# Fitting a helical minibinder to a Streptomyces STAS/SEC14 protein

A binder at this site on a STAS/SEC14 domain-containing protein from Streptomyces had to satisfy two kinds of chemistry. The target's isoleucine, leucine and tryptophan side chains offered nonpolar surface to bury. Among them lay arginines, a lysine and a serine-rich stretch, whose polar groups are costly to strip of water unless they find new partners.

Target sequence: MDIRETRGTTVHEIDATGLPTPEAQDLILRELRTLTERAAPFAAVLLMPAPEERPAGAPATDRIRALKELRPGLTVHCRGLAFVAPADIPEERARALHSSDSLWGCPTTATQDAEAARTWVRSR

Starting minibinder, 73 residues in three helices: SEEELRFVTKTVRREAERVVREYGMTEKQRRKLRRYARETVRDAIEEGKSPEETIEMARGLLHFFGDDIAAEQ

Backbone model:
């Protein structure tokens, strides 16, 4: 599901499942950057992979910096990010792993239930 | 204020130690995680975030990037 409008807000789904954690984070940050550059209101469902013990990739410092740079654009344009964790991750842990309004600069939520996430972002 | 900064710093350190235990991090990984947490507190303050927002931001960073930091060594 690519685009769906609700009250002028486009709704996007970013599928990072099956990717190692660093690659999933890179994908999410890259896609969100593209969305903020459109300078229009959006919300997104983020389908996340399971945590991995030994992911490969660029140092976390680069992704942390990318998020810092992205945050102002998210604050202005993003109405919500809903993280969908794999079904075997308890919902409380999913919230701890992903959701943080302050980190992302916009409303966030986390769930195991993709349809609940889609419903939540549509209401943004 | 200095009191709020001390509270934020202590709270973030406690959360970092919780994440270290959760992932079973080595001492090298623990030092790295704590460094990122300190940098995040600094960034949040520079961005004008409240103590509560700073703690939430640091917690989010620790959990969102925790797997990646743990895997680095």
């Amino acid at each position: 599901m690519d685009i769906r409008e609700t009250r002028g807000t486009t709704v996007h789904e970013i599928d990072a499942t099956g990717l190692p954690t660093p690659e999933a984070q890179d994908l999410i940050l890259r896609e969100l950057r593209t969305l903020t550059e459109r300078a229009a209101p959006f919300a997104a469902v983020l389908l996340m992979p399971a945590p991995e013990e030994r992911p490969a990739g660029a140092p976390a410092t680069d992704r942390i910096r990318a998020l810092k740079e992205l945050r102002p654009g998210l604050t202005v344009h993003c109405r919500g990010l809903a993280f969908v964790a794999p079904a075997d991750i308890p919902e409380e842990r999913a919230r701890a792993l992903h959701s943080s309004d302050s980190l992302w600069g916009c409303p966030t939520t986390a769930t195991q239930d993709a349809e609940a996430a889609r419903t939540w972002v549509r209401s943004r | 204020s200095e009191e709020e900064l001390r509270f934020v710093t202590k709270t973030v350190r406690r959360e970092a130690e919780r994440v270290v235990r959760e992932y079973g991090m080595t001492e090298k990984q623990r030092r790295k995680l704590r460094r990122y947490a300190r940098e995040t507190v600094r960034d949040a303050i520079e961005e004008g975030k409240s103590p509560e927002e700073t703690i939430e931001m640091a917690r989010g960073l620790l959990h969102f990037f925790g797997d990646d930091i743990a895997a680095e060594q």

All structures and changes in binding described here came from computation, not experiment. A script chose the swaps, and each variant was built on the running best and compared with it. Residues belong to the binder unless identified as the target's.

## The middle of helix 3

The swap L61→Y put a tyrosine in place of a helix 3 leucine that rested against target I64. Computed binding went down sharply, and the starting design remained the running best. The variant could not be placed reliably on the target, so it had no new contacts to interpret. One possibility is that the tyrosine hydroxyl, which needs water or another hydrogen-bond partner, suited these nonpolar surroundings poorly.

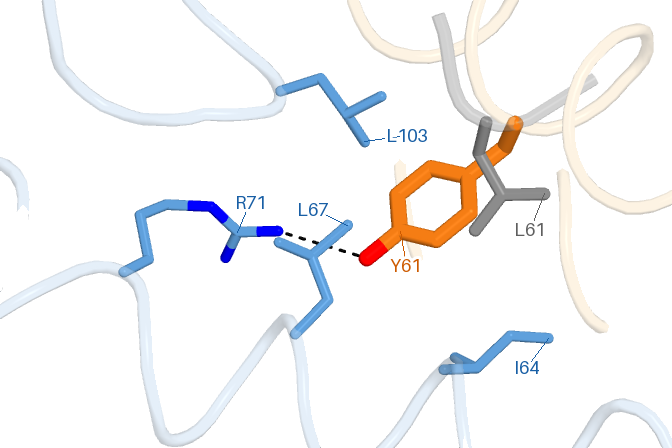
L61→Y, with the old side chain in gray, the new one in orange, and target I64, L67, R71 and L103 in blue. These views use one predicted model apiece and draw its polar contacts as dashes; the discussion ignores those that don't recur across predictions.

H63→F changed a histidine that only grazed target A96 and L97. This variant underperformed in silico and was dropped. The phenylalanine settled against both target residues, but E56, about two turns away, lost its hydrogen bonds to the backbone of target D101 and S102. The added packing may have shifted the helix enough to spoil more valuable polar contacts.

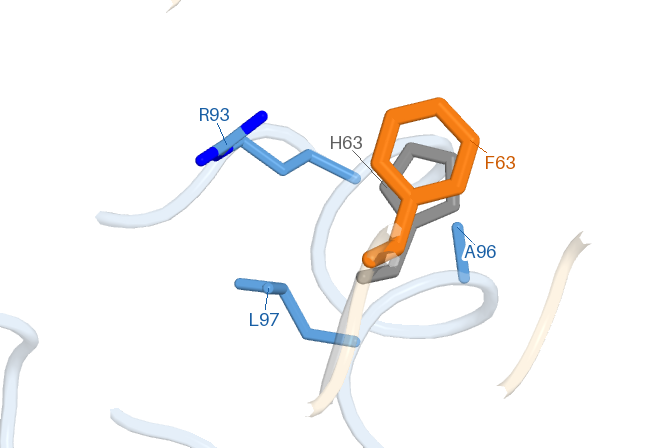
H63→F beside target R93, A96 and L97.

G60→N, H63→L and F65→L came together. G60 lay just within reach of target S100 and L103, H63 skimmed target A96 and L97, and F65 nestled among target Q25, R63, I64 and L67. The variant was predicted to bind far more weakly and was discarded. No dependable bound structure emerged. Crowding at the former glycine and loss of the aromatic ring were both plausible causes, but the swaps could not be judged separately.

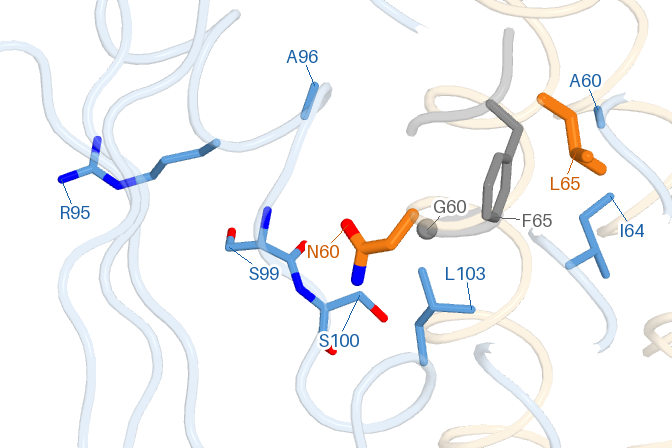
F65→L and G60→N, laid onto the earlier design's pose, with target A60, I64, R95, A96, S99, S100 and L103.

Another variant combined E46→D, H63→I and F65→T. E46, on helix 2, had no lasting contact with the target, while H63 and F65 had the light and broad contacts just described. Computed binding went down, so none was kept. D46 stayed clear of the target, I63 met target A96, and T65 reached only target I64. F64 picked up target R63 and L67, but the E22 salt bridge to target R93, the Y36 packing against target T61 and the E72 hydrogen bond to target A60 disappeared. A small, polar threonine probably filled the phenylalanine's space poorly, although its share of the loss was uncertain.

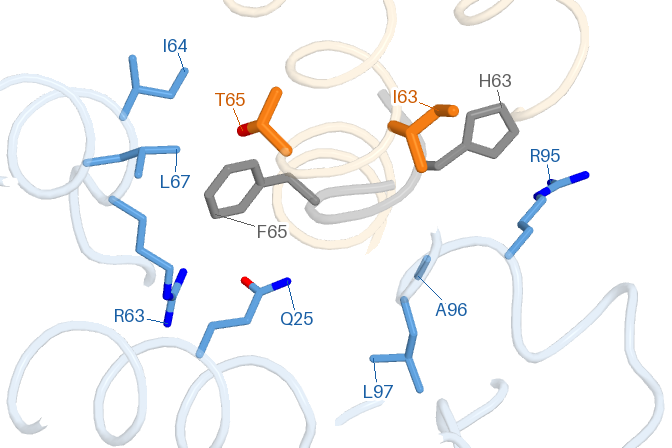
F65→T and H63→I with target Q25, R63, I64, L67, R95, A96 and L97.

E56→K reversed a charge near the target's acidic D101. The glutamate lay against target S100 and S102, made a backbone hydrogen bond with that S100, and bonded to the backbone of target D101 and S102. The swap was predicted to weaken binding greatly and was rejected. The model found no trustworthy placement for it. Removing a like-charge pair can help, but a carboxylate accepts hydrogen bonds from backbone NH groups and a lysine side chain cannot. Those bonds probably outweighed the repulsion.

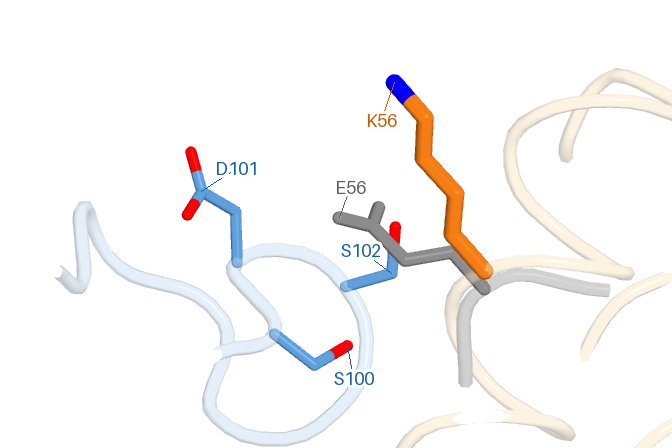
E56→K next to target S100, D101 and S102.

L61→F placed a phenylalanine where leucine leaned on target I64. Computed binding was essentially unchanged, and the leucine stayed. F61 still met target I64. Hydrogen bonds appeared from Y23 to target R93, E56 to target S100 and D67 to target T21, while D43 stopped packing against target K68. Since phenylalanine is tyrosine without the hydroxyl, the comparison suggested that this position tolerated a ring but not its polar tip.

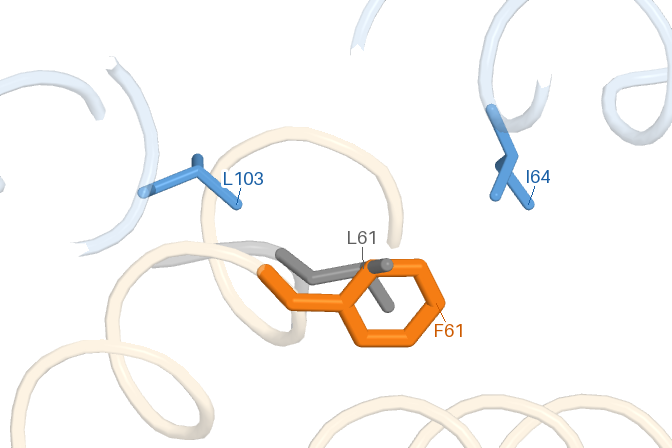
L61→F with target I64 and L103.

## Toward the two ends of helix 3

Near the C terminus, A71→Q lengthened an alanine that touched R54 and P55 in a target loop. The variant outperformed the starting design in silico and became the running best. Q71 lay against target R54 alone, with no new hydrogen bond. A longer, polar side chain may have suited the arginine's surroundings, but the contacts did not clearly explain the gain.

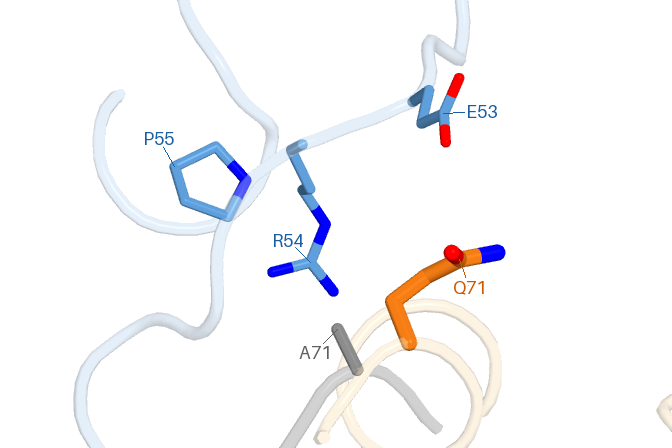
A71→Q beside target E53, R54 and P55.

With Q71 in place, D67→L replaced an aspartate that brushed target T21 and P51. The leucine was predicted to weaken binding, and D67 was retained. L67 packed against target P51, and H63 against target L97, so closer contact did not account for the loss. Perhaps the position was too exposed to reward a large nonpolar side chain.

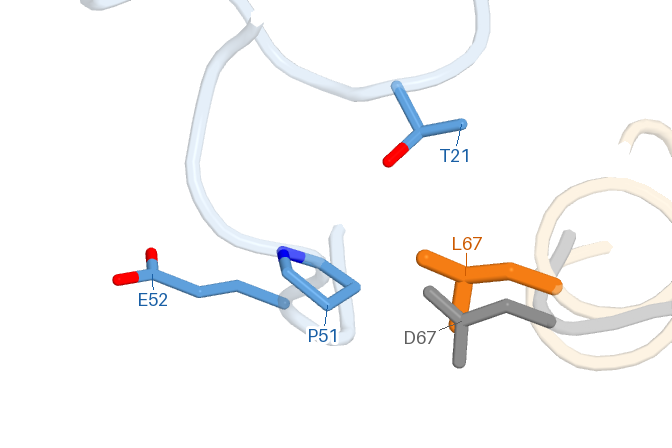
D67→L near target T21, P51 and E52.

K49→E reversed a charge in the loop leading into helix 3, where the lysine made only glancing contact with target S102. Computed binding went down steeply, and the swap was discarded. No reliable complex was available to explain so large an effect. With D43, E47, E53 and E56 nearby in the binder's sequence, another acid may have upset the local charge balance.

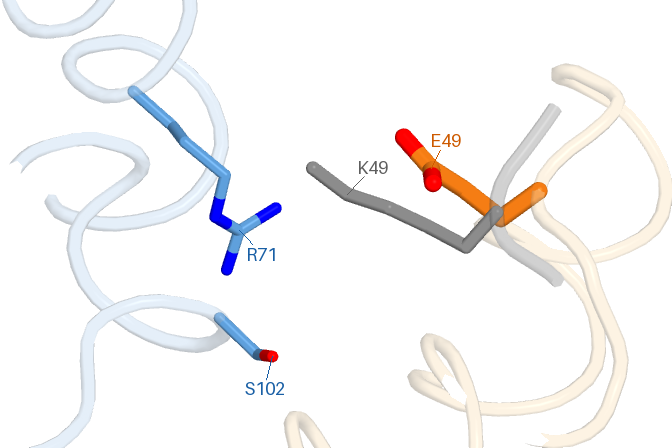
K49→E with target R71 and S102.

## The face toward target R71, L103 and L67

M57→R introduced a positive charge on helix 3, where methionine lay against target R71, S102 and L103. The variant was predicted to bind more tightly, and R57 joined Q71 in the running best. The arginine kept the methionine's packing partners and added hydrogen bonds to the side chain and backbone of target S102. It also sat near the like-charged target R71, which lost its salt bridge to E47, and D43 lost its packing against target K68. Arginine's long stem apparently stood in for methionine, while the bonds at its tip more than repaid these costs.

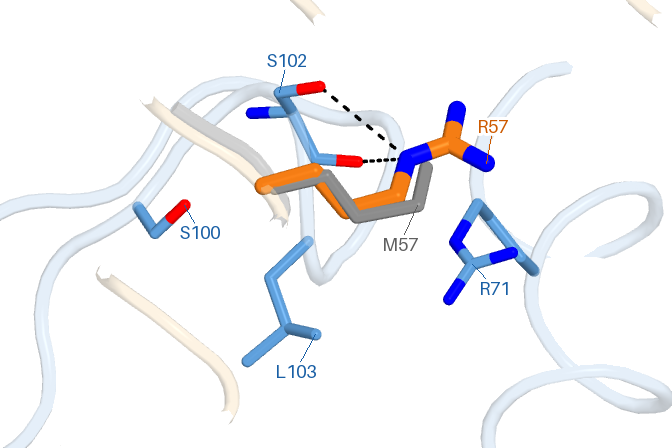
M57→R among target R71, S100, S102 and L103.

G60→R, F64→L and F65→V were tried together. G60 sat lightly by target S100 and L103. F64 contacted target Q25, H98 and W104, with a backbone hydrogen bond to that Q25, and F65 contacted target Q25, R63, I64 and L67. The variant underperformed by a wide margin in silico and was set aside. Its position on the target was uncertain. Shrinking both rings probably removed buried surface, and arginine may not have fitted where glycine had been, but no single swap could be blamed.

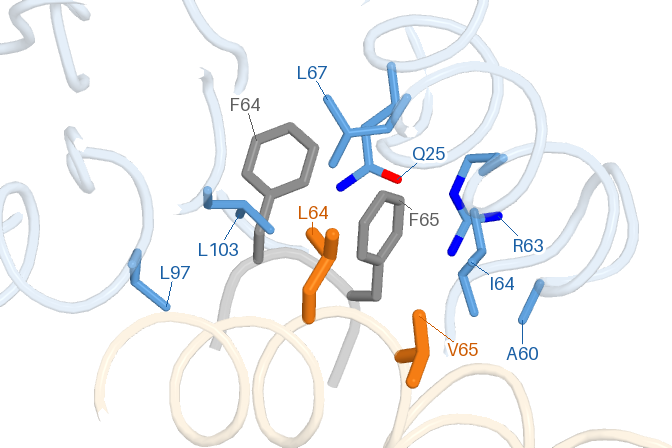
F64→L and F65→V with target Q25, A60, R63, I64, L67, L97 and L103.

F65→M, on its own, exchanged the ring among target Q25, R63, I64 and L67 for a flexible nonpolar chain. Computed binding went down, and F65 stayed. Methionine held on only to target I64. L61, H63 and F64 gained contact with target L103, L97 and R63, respectively, but F64 left target H98 and E56 lost its bond to the backbone of target D101. Hydrophobicity alone seemed insufficient here, probably because the broad, flat ring spanned more of the site.

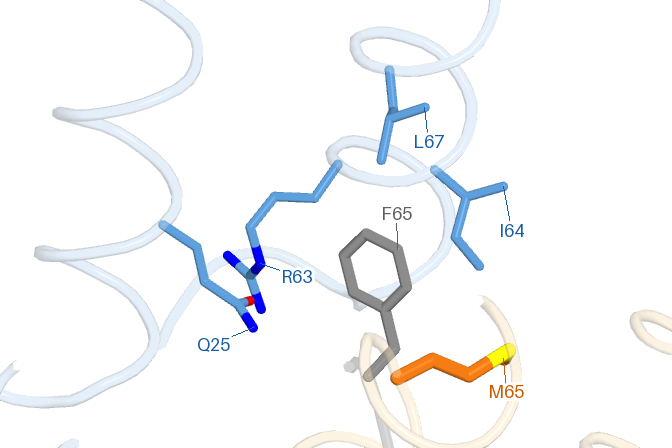
F65→M beside target Q25, R63, I64 and L67.

R57→H replaced the arginine that lay along target R71, S102 and L103 and hydrogen-bonded to that serine. This variant was predicted to bind much more weakly, leaving the running best unchanged. It yielded no convincing bound arrangement. Histidine's short, rigid side chain probably lacked the reach that methionine and arginine shared.

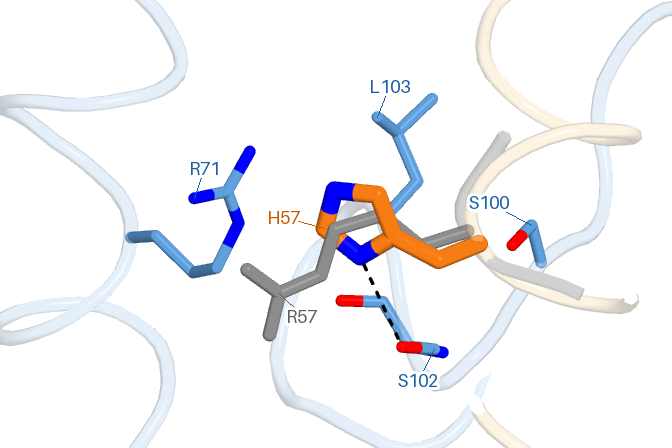
R57→H with target R71, S100, S102 and L103.

Y23→F, E47→Q and R57→L altered one residue on each helix. Y23 grazed target R93 and L97, E47 now only brushed target R71, and R57 had its packing and its hydrogen bonds to target S102. Together the swaps were predicted to weaken binding greatly, and none was carried forward. F23 still grazed target R93, Q47 had no stable partner, and L57 touched target S102 and L103 without hydrogen bonds. New packing of E22 against target R93 and F64 against target L103 did not compensate. Losing the arginine was a likely contributor, though this variant did not isolate it.

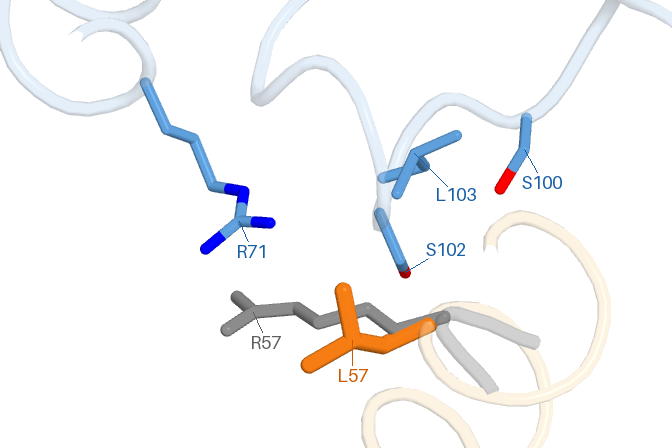
R57→L near target R71, S100, S102 and L103.

## The rim of the site and helices 1 and 2

D68→S shortened a helix 3 residue that rested on target A60 and formed a salt bridge with target R63. Computed binding went up, and S68 entered the running best alongside R57 and Q71. Serine hydrogen-bonded to target R63, and E72 gained contact with target P59. A salt bridge must repay the cost of partly dehydrating its charges, so a small neutral partner may have served the arginine more cheaply while letting the helix end settle.

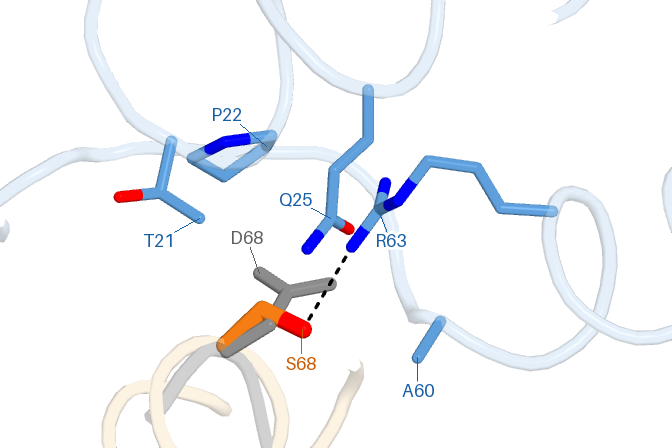
D68→S with target T21, P22, Q25, A60 and R63.

Next door, D67→K reversed the charge of an aspartate in faint contact with target T21, P51 and E52. The variant performed about as well as the running best in silico and was not adopted. K67 formed a salt bridge with target E53. Such pairs often add little when surrounded by water, which may have been the case here.

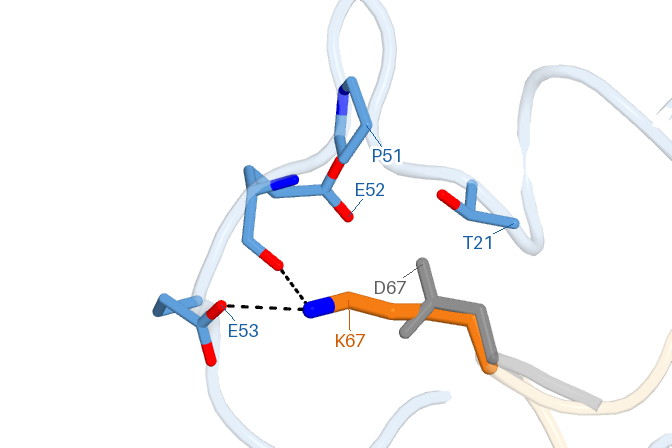
D67→K beside target T21, P51, E52 and E53.

E22→L, Y36→H and D67→P arrived as a set. On helix 1, E22 formed a salt bridge with target R93. On helix 2, Y36 hydrogen-bonded to target T61 and lay against it and target I64, while on helix 3, D67 skimmed target T21, P51 and E52. The variant was predicted to bind more tightly, and all three swaps were kept. H36 preserved the tyrosine's contacts, L22 only brushed target R93, P67 lightly met target L97, and K32 gained a hydrogen bond to target T61. The smaller ring may have let helix 2 sit closer, or proline may have reshaped helix 3, but the credit belonged to the combination.

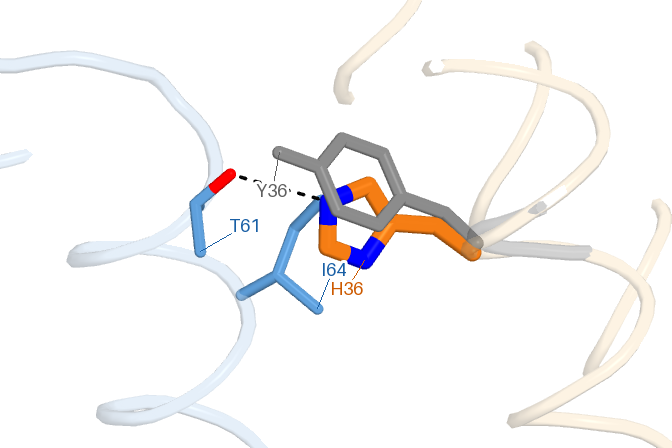
Y36→H next to target T61 and I64.

R21→K exchanged one basic residue for another at a helix 1 position with no persistent target contact. Computed binding held steady, and R21 was kept. The lysine did not engage the target either, as might be expected of a conservative swap outside the interface.

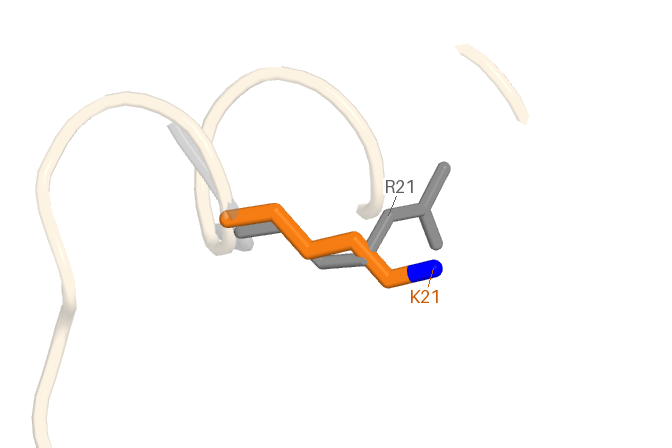
R21→K, with no target residue close enough to be drawn.

## The whole interface

The best design overall carried E22→L, Y36→H, M57→R, D67→P, D68→S and A71→Q. It was predicted to bind far more tightly than the starting design, and its interface was modelled with confidence.

Final sequence: SEEELRFVTKTVRREAERVVRLYGMTEKQRRKLRRHARETVRDAIEEGKSPEETIERARGLLHFFGPSIAQEQ

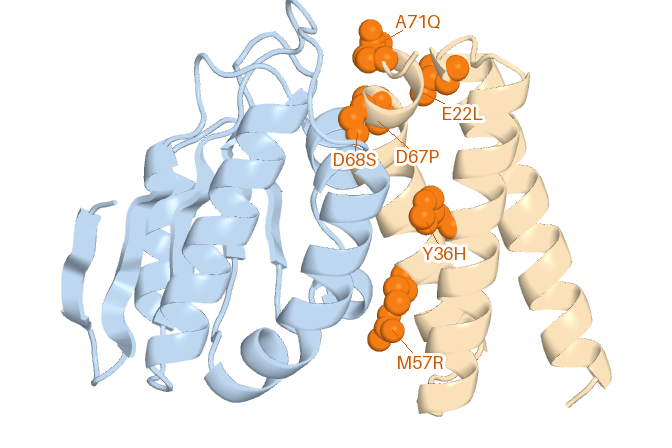
The final complex, with the target in pale blue, the binder in pale orange, and side chains that differ from the start as orange spheres.

The predictions favored a binder anchored by helix 3, with F64 against target Q25, H98 and W104 and F65 against target Q25, R63, I64 and L67. The case for a ring was firmer at 65, since F64 was never changed alone. Position 61 accepted nonpolar leucine or phenylalanine. At the target's S100 to L103 stretch, the preferred partners were a hydrogen-bond acceptor at 56, glutamate, and a long donor at 57, arginine.

Around this center, the predictions favored neutral polar residues, with serine at 68 facing target R63 and glutamine at 71 facing target R54. Helix 2 supplied K32 and a hydrogen-bonding ring at 36 for target T61, along with an acid at 43 for target K68. L22, H36 and P67 were supported only as a group.

The predictions argued against tyrosine at 61, charge reversal at 49 or 56, shorter side chains at 57, loss of the ring at 65, and bulky nonpolar residues at 63 or 67. Larger residues at 60 appeared only in combinations that underperformed in silico, leaving glycine the cautious choice. Overall, computed binding benefited less from extra salt bridges or added nonpolar contact than from an intact aromatic center surrounded by well-placed hydrogen bonds.